Variants of an antibody Fv against a Rhodococcus HNH protein

The target is an HNH endonuclease signature motif containing protein from Rhodococcus: HGAPVDARPGKRLVTAEQRVALIARDKGCAFPGCTCVPAWTDAHHIRHWANRGPTVMNNLVLLCRSHHRLMHRKSGFVVKWVIRIGADNKPWFVPPPSIDPGQHPRPANTTFKT

The starting Fv, with VH and VL each numbered sequentially: VH: EVQLVESGGGLVQPGGSLRLSCAASGFTISEHNMNWVRQAPGKGLEWVGQIKNKAKGSTTHYAESVKGRFTISRDDSKNSLYLQMNSLKTEDTAVYYCARSDAVIYLGLQNWGQGTTVTVSS VL: DIVMTQTPLSLSVTPGQPASISCKSSQSVVDSNGYTYLNWVLQKPGQSPQRLIYDIYDRYWGVPDRFSGSGSGTDFTLKISRVEAEDVGVYYCMQNRGPITFGQGTKLEIK

Structure prediction before any mutation:
Amino acid sequence: HGAPVDARPGKRLVTAEQRVALIARDKGCAFPGCTCVPAWTDAHHIRHWANRGPTVMNNLVLLCRSHHRLMHRKSGFVVKWVIRIGADNKPWFVPPPSIDPGQHPRPANTTFKT
Amino acid sequence: EVQLVESGGGLVQPGGSLRLSCAASGFTISEHNMNWVRQAPGKGLEWVGQIKNKAKGSTTHYAESVKGRFTISRDDSKNSLYLQMNSLKTEDTAVYYCARSDAVIYLGLQNWGQGTTVTVSS
Amino acid sequence: DIVMTQTPLSLSVTPGQPASISCKSSQSVVDSNGYTYLNWVLQKPGQSPQRLIYDIYDRYWGVPDRFSGSGSGTDFTLKISRVEAEDVGVYYCMQNRGPITFGQGTKLEIK
Repeated sequence: HGAPVDARPGKRLVTAEQRVALIARDKGCAFPGCTCVPAWTDAHHIRHWANRGPTVMNNLVLLCRSHHRLMHRKSGFVVKWVIRIGADNKPWFVPPPSIDPGQHPRPANTTFKT
Repeated sequence: EVQLVESGGGLVQPGGSLRLSCAASGFTISEHNMNWVRQAPGKGLEWVGQIKNKAKGSTTHYAESVKGRFTISRDDSKNSLYLQMNSLKTEDTAVYYCARSDAVIYLGLQNWGQGTTVTVSS
Repeated sequence: DIVMTQTPLSLSVTPGQPASISCKSSQSVVDSNGYTYLNWVLQKPGQSPQRLIYDIYDRYWGVPDRFSGSGSGTDFTLKISRVEAEDVGVYYCMQNRGPITFGQGTKLEIK
């Protein structure tokens, strides 16, 4: 990038520049297998802002409403998915043991479009 | 359920060789980085080495204390990790654990085996 | 290699009281993007090590919420808000930014 995308890491709101970069990286809802297009997604803080999660590209991922709600379930972290931006600069999702006992990290949806 | 089961430990004289095995179940071993960690009697944990996942070329990396003497390998068809230990020294006496880590998401050592004991003494 | 230094090396706590363990790294285990490579591992008596905390702050699945992690850069802390008998064991901090290294361990006992 020619300009700093993460110019305001201490602010809660995602900037227009960050939104553009997130759409380019995530291409819609990043949850594996989801086809939700960017227009119906929100930027989700991987570490919540209230828990000192910065508003930066490595702490943001696009999710549709359905998958956003999945990440905020309050039934305990036994059912919590973990999201990380991997070393490949792509979102990865780790299922809870109740979904996948092997907890295999799953890459974000980057499927070819026709 | 993820399980890691080490075997092959035993008593060996200094200068000898021993091969440890780690059988993995509940996940595909070639998709993850796999580690050996040891613990000398009454001491703390010491990382021994790692083999990277298949996508990263299965490269191996070792702690300086074992480099040149130990070799890590993986048999994907048996879903198993190995540690070949040559030129063993008394300071190699330890419980040896295998442990899984992720190559892309840095979540530390997520799963550990029960360990196998290696005793090097004359 | 990144050297991990824990204090104290031994800790004796009355049940129900808090405990705090410090870990210092010789180099930053936090990258420029804010991602962290600091973990905590627990080894209970007679058992193999088990995962406890990753990413400085985050409990692994099934870890009780009385465990919490904090810190930044090179200085990290594991806290247990109310120690229980089942918490006895040796706690290790660990970094995985470079070749994996562990702290010396902190033995937690009930007095």

All structures and effects on binding here are a model's predictions, presumably reasonable but not measured.

Does predicted binding go up, go down or stay flat after VL W61->S? Down. This CDR-L2 replacement trades a broad aromatic ring for a small hydroxyl group. Neither version is placed reliably on the target, so contacts cannot explain the drop. The starting design remains the template, the best design so far, on which each variant is built.

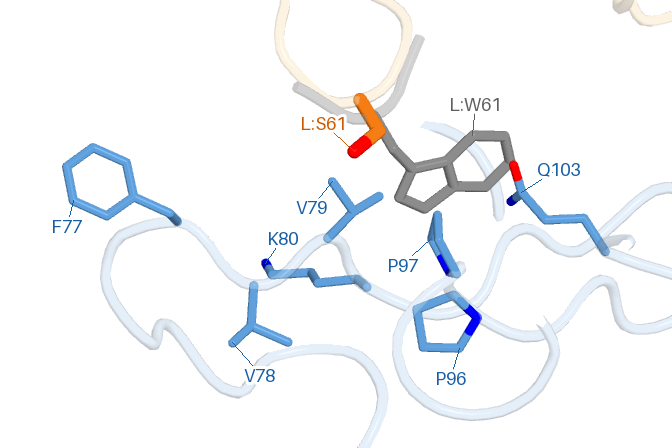
VL W61->S is shown with the old side chain in gray, the new one in orange, and target residues including K80, P96, P97 and Q103 in blue. In every panel, a dashed line is a polar contact in that particular model; only those that persist from model to model count as bonds in the text.

How is VL Y60->I expected to change binding? It erodes it. The neighbouring CDR-L2 position loses its ring and hydroxyl for a branched hydrocarbon. The docking is still uncertain, leaving the cause open, and Y60 stays.

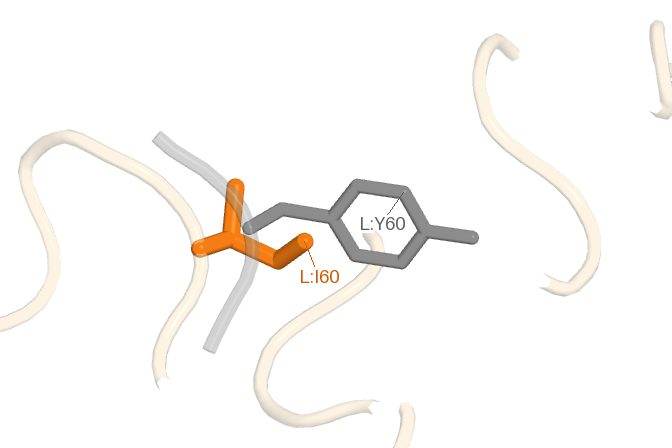
VL Y60->I is shown with no target residue near enough to draw.

Would you expect VL D58->F to destabilise the complex? Yes, it is predicted to. CDR-L2 gives up a negative charge for a bulky nonpolar ring, though without a dependable pose no contact can be blamed. The template keeps D58.

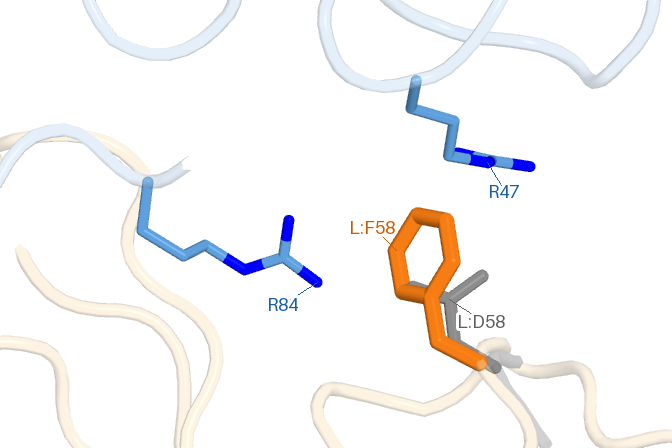
VL D58->F is shown with target R47 and R84.

Does the Fv bind better with VH Y106->N? Yes, better in the prediction. It now takes a definite position, with N106 of CDR-H3 just grazing target R84. So light a contact suggests that the gain comes from removing an obstructive ring. This variant becomes the template.

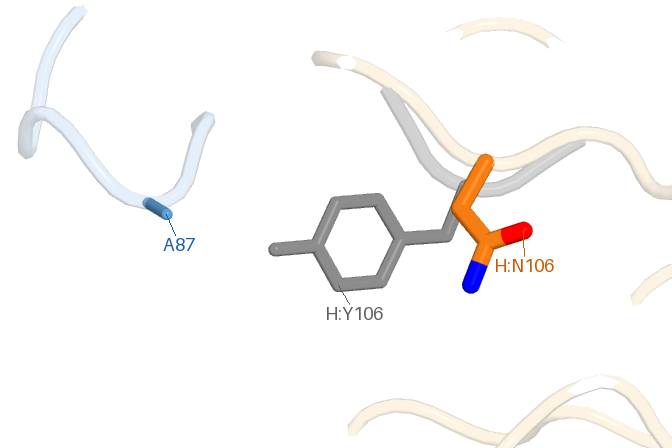
VH Y106->N is shown with target A87.

Is the VH L107->H variant a weaker or stronger partner? Much weaker, as modelled. In the template, this CDR-H3 leucine brushes target V82, R84 and V94; with histidine, the Fv has no reliable placement. A polar ring probably suits the two valines poorly, and L107 is retained.

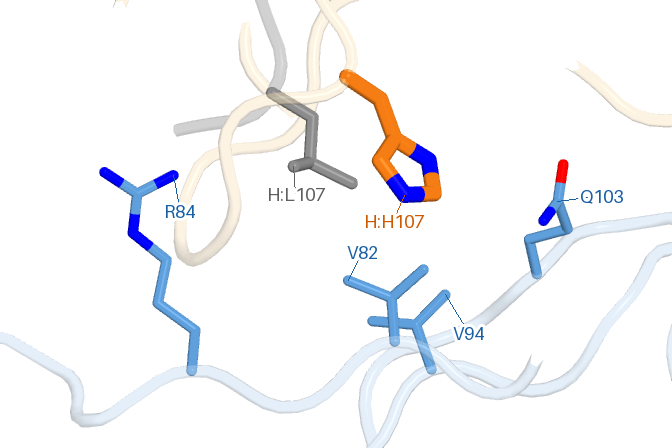
VH L107->H is shown with target V82, R84, V94 and Q103.

Up, down or flat: where does computed binding go after VL D55->K? Far down. D55 in CDR-L2 forms a salt bridge with target R84. Lysine reverses the charge, presumably turning attraction into repulsion, and the docking becomes uncertain. D55 stays.

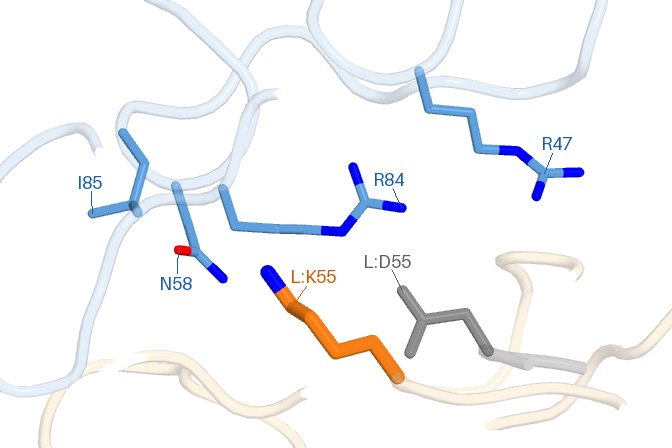
VL D55->K is shown with target R47, N58, R84 and I85.

What does VH R100->H do to binding? It sharply erodes predicted binding. R100 in CDR-H3 hydrogen-bonds to the backbone of target G102, while the variant has no settled pose. Histidine, shorter and mostly neutral, may be unable to reach that backbone. The template is unchanged.

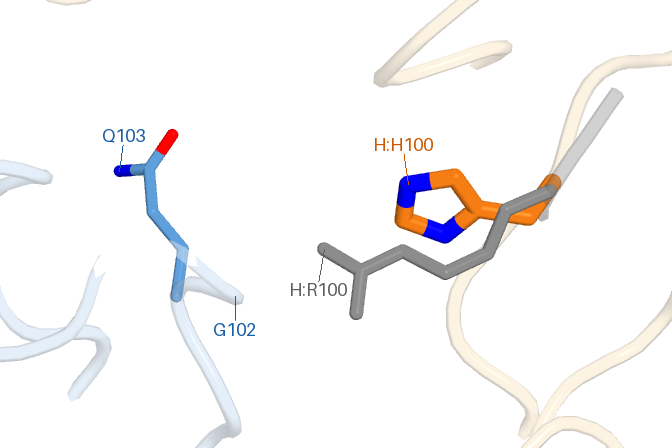
VH R100->H is shown with target G102 and Q103.

Is VH V104->L likely to destabilise the complex? No, predicted stability is about the same. Both side chains rest against target W92 from CDR-H3, so the site seems to tolerate either size. A main-chain hydrogen bond appears between L104 and target A87, as does a salt bridge between VL D55 and target R47, yet they bring no clear benefit. V104 is kept.

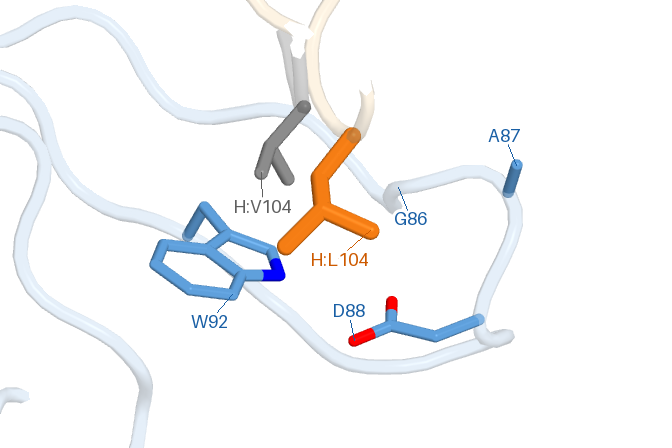
VH V104->L is shown with target G86, A87, D88 and W92.

Does VH I105->M make the Fv bind better? No, it is predicted to bind worse. I105 in CDR-H3 lies against target R84, W92 and V94, and its backbone hydrogen-bonds to R84. With methionine the pose is no longer dependable, perhaps because a long, flexible chain fits less well than a compact, branched one. I105 remains.

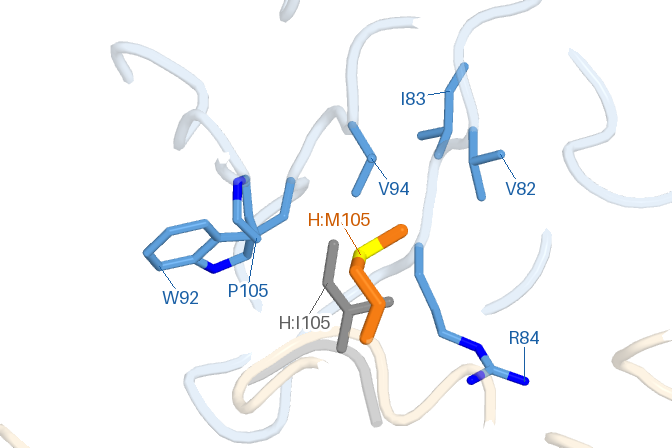
VH I105->M is shown with target residues including R84, W92, V94 and P105.

Does VL N33->Q make a weaker or stronger partner? Neither, by the prediction. N33 in CDR-L1 leans on target N58 and hydrogen-bonds to it through its own backbone. The longer glutamine loses the packing but keeps the bond, which may be why little changes. The template keeps N33.

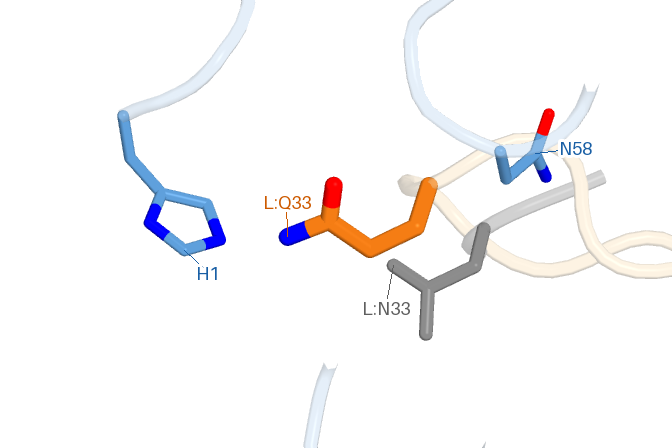
VL N33->Q is shown with target H1 and N58.

Does modelled binding rise, fall or hold after VL Y37->L? It rises greatly. The CDR-L1 tyrosine has no consistent target contact, and leucine only skims target R84. Elsewhere, VH L107 now packs against R84 and VL N33 hydrogen-bonds to the backbone of target G86, although VH I105 loses its packing with target V94. The smaller side chain may let the surrounding loops seat better. This variant is the new template.

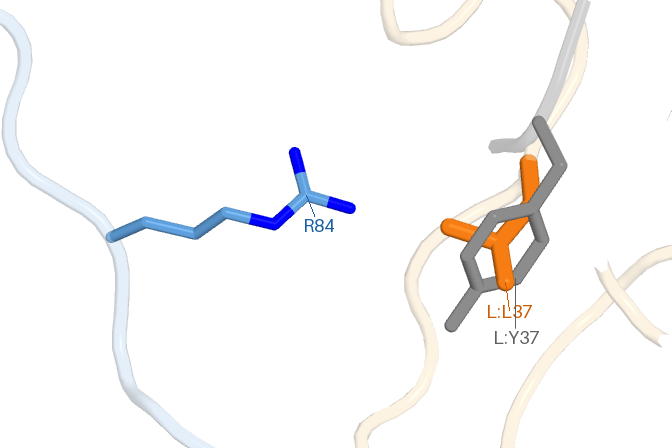
VL Y37->L is shown with target R84.

How does VL Y35->N alter binding? Predicted binding suffers badly. Y35 in CDR-L1 lies against target N58, R84 and I85 and hydrogen-bonds to the backbones of N58 and I85. Asparagine, apparently too short to do the same, makes only glancing contact with R84. The VL N33 bond to target G86 and the packing of VH I105 on target P105 also disappear. Y35 stays.

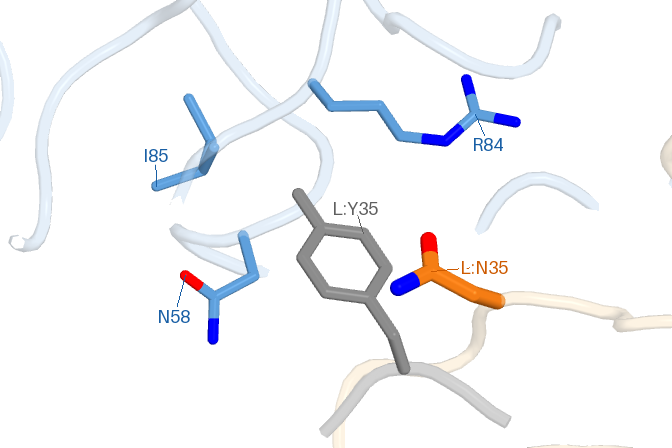
VL Y35->N is shown with target N58, R84 and I85.

Would VH I105->V destabilise the complex? No, computed stability hardly moves. Valine preserves this CDR-H3 position's contacts with target R84, W92 and P105 and adds V94. Unlike methionine, it branches next to the backbone as isoleucine does, suggesting that this shape matters. The template retains I105.

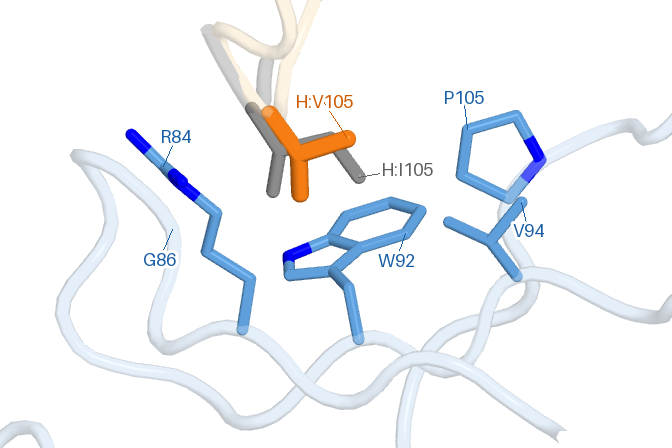
VH I105->V is shown with target residues including R84, W92, V94 and P105.

Is binding better with VH D102->Y? Yes, it is predicted to be. The CDR-H3 aspartate scarcely reaches target P105, whereas tyrosine packs against target V94 and P105 and hydrogen-bonds to the backbone of Q103. A ring tipped with a hydroxyl plausibly suits this nonpolar patch and its polar edge. VL D58 also gains packing with target R47, while VH I105 loses its own with P105. The replacement is carried forward.

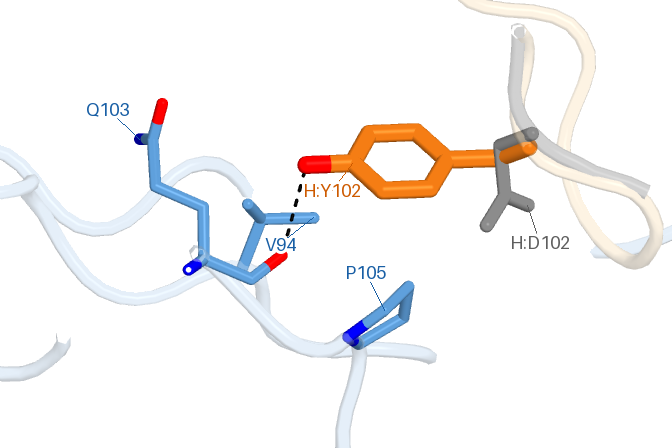
VH D102->Y is shown with target V94, Q103 and P105.

Is the VL Y54->E variant a stronger or weaker partner? Weaker, the model suggests. This framework tyrosine covers target V82, while glutamate finds no lasting contact, probably because a charge is a poor match for valine. Hydrogen bonds from VH N106 to target R84 and from VL W61 to target K80 are also lost. New contacts, including a salt bridge from VL D58 to target R84, do not appear to compensate, and Y54 is kept.

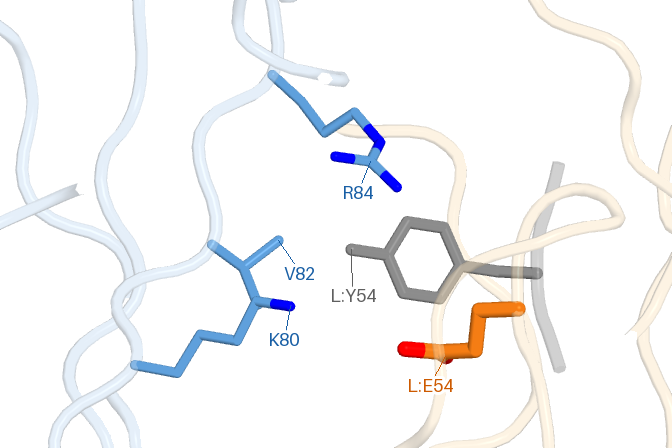
VL Y54->E is shown with target K80, V82 and R84.

The best design overall, predicted to bind far better than the start, carries VH Y106->N, VL Y37->L and VH D102->Y: VH: EVQLVESGGGLVQPGGSLRLSCAASGFTISEHNMNWVRQAPGKGLEWVGQIKNKAKGSTTHYAESVKGRFTISRDDSKNSLYLQMNSLKTEDTAVYYCARSYAVINLGLQNWGQGTTVTVSS VL: DIVMTQTPLSLSVTPGQPASISCKSSQSVVDSNGYTLLNWVLQKPGQSPQRLIYDIYDRYWGVPDRFSGSGSGTDFTLKISRVEAEDVGVYYCMQNRGPITFGQGTKLEIK

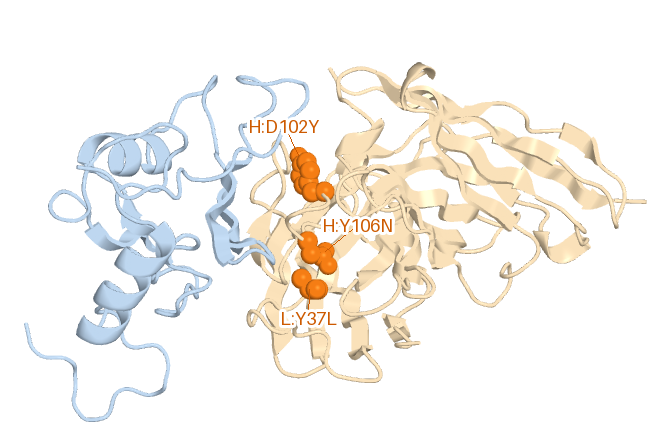
The final complex is shown with the target in pale blue, the Fv in pale orange, and the side chains that differ from the start as orange spheres.

The predictions favor a binder that surrounds target R84, with an acid at VL D55, a tyrosine at VL Y35 that also reaches the target backbone, and branched nonpolar side chains at VH I105 and L107. Valine serves about equally at VH 105, and either valine or leucine at VH 104 can cover target W92. Aromatic rings suit the nearby nonpolar surface: VH Y102 on target V94 and P105, VL Y54 on target V82, and VL W61, which in the final complex spans a target patch including V82, V94, P96 and P97. Further polar support comes from VL D58, salt-bridged to target R47, and VH R100, bonded to the backbone of target G102.

The predictions also favor asparagine at VH 106 and leucine at VL 37 over the bulkier tyrosine. They disfavor a positive charge at VL 55, phenylalanine at VL 58, histidine at VH 100 or 107, methionine at VH 105, and the tested losses of rings at VL 35, 54, 60 and 61, although contacts do not explain the preference at VL 60.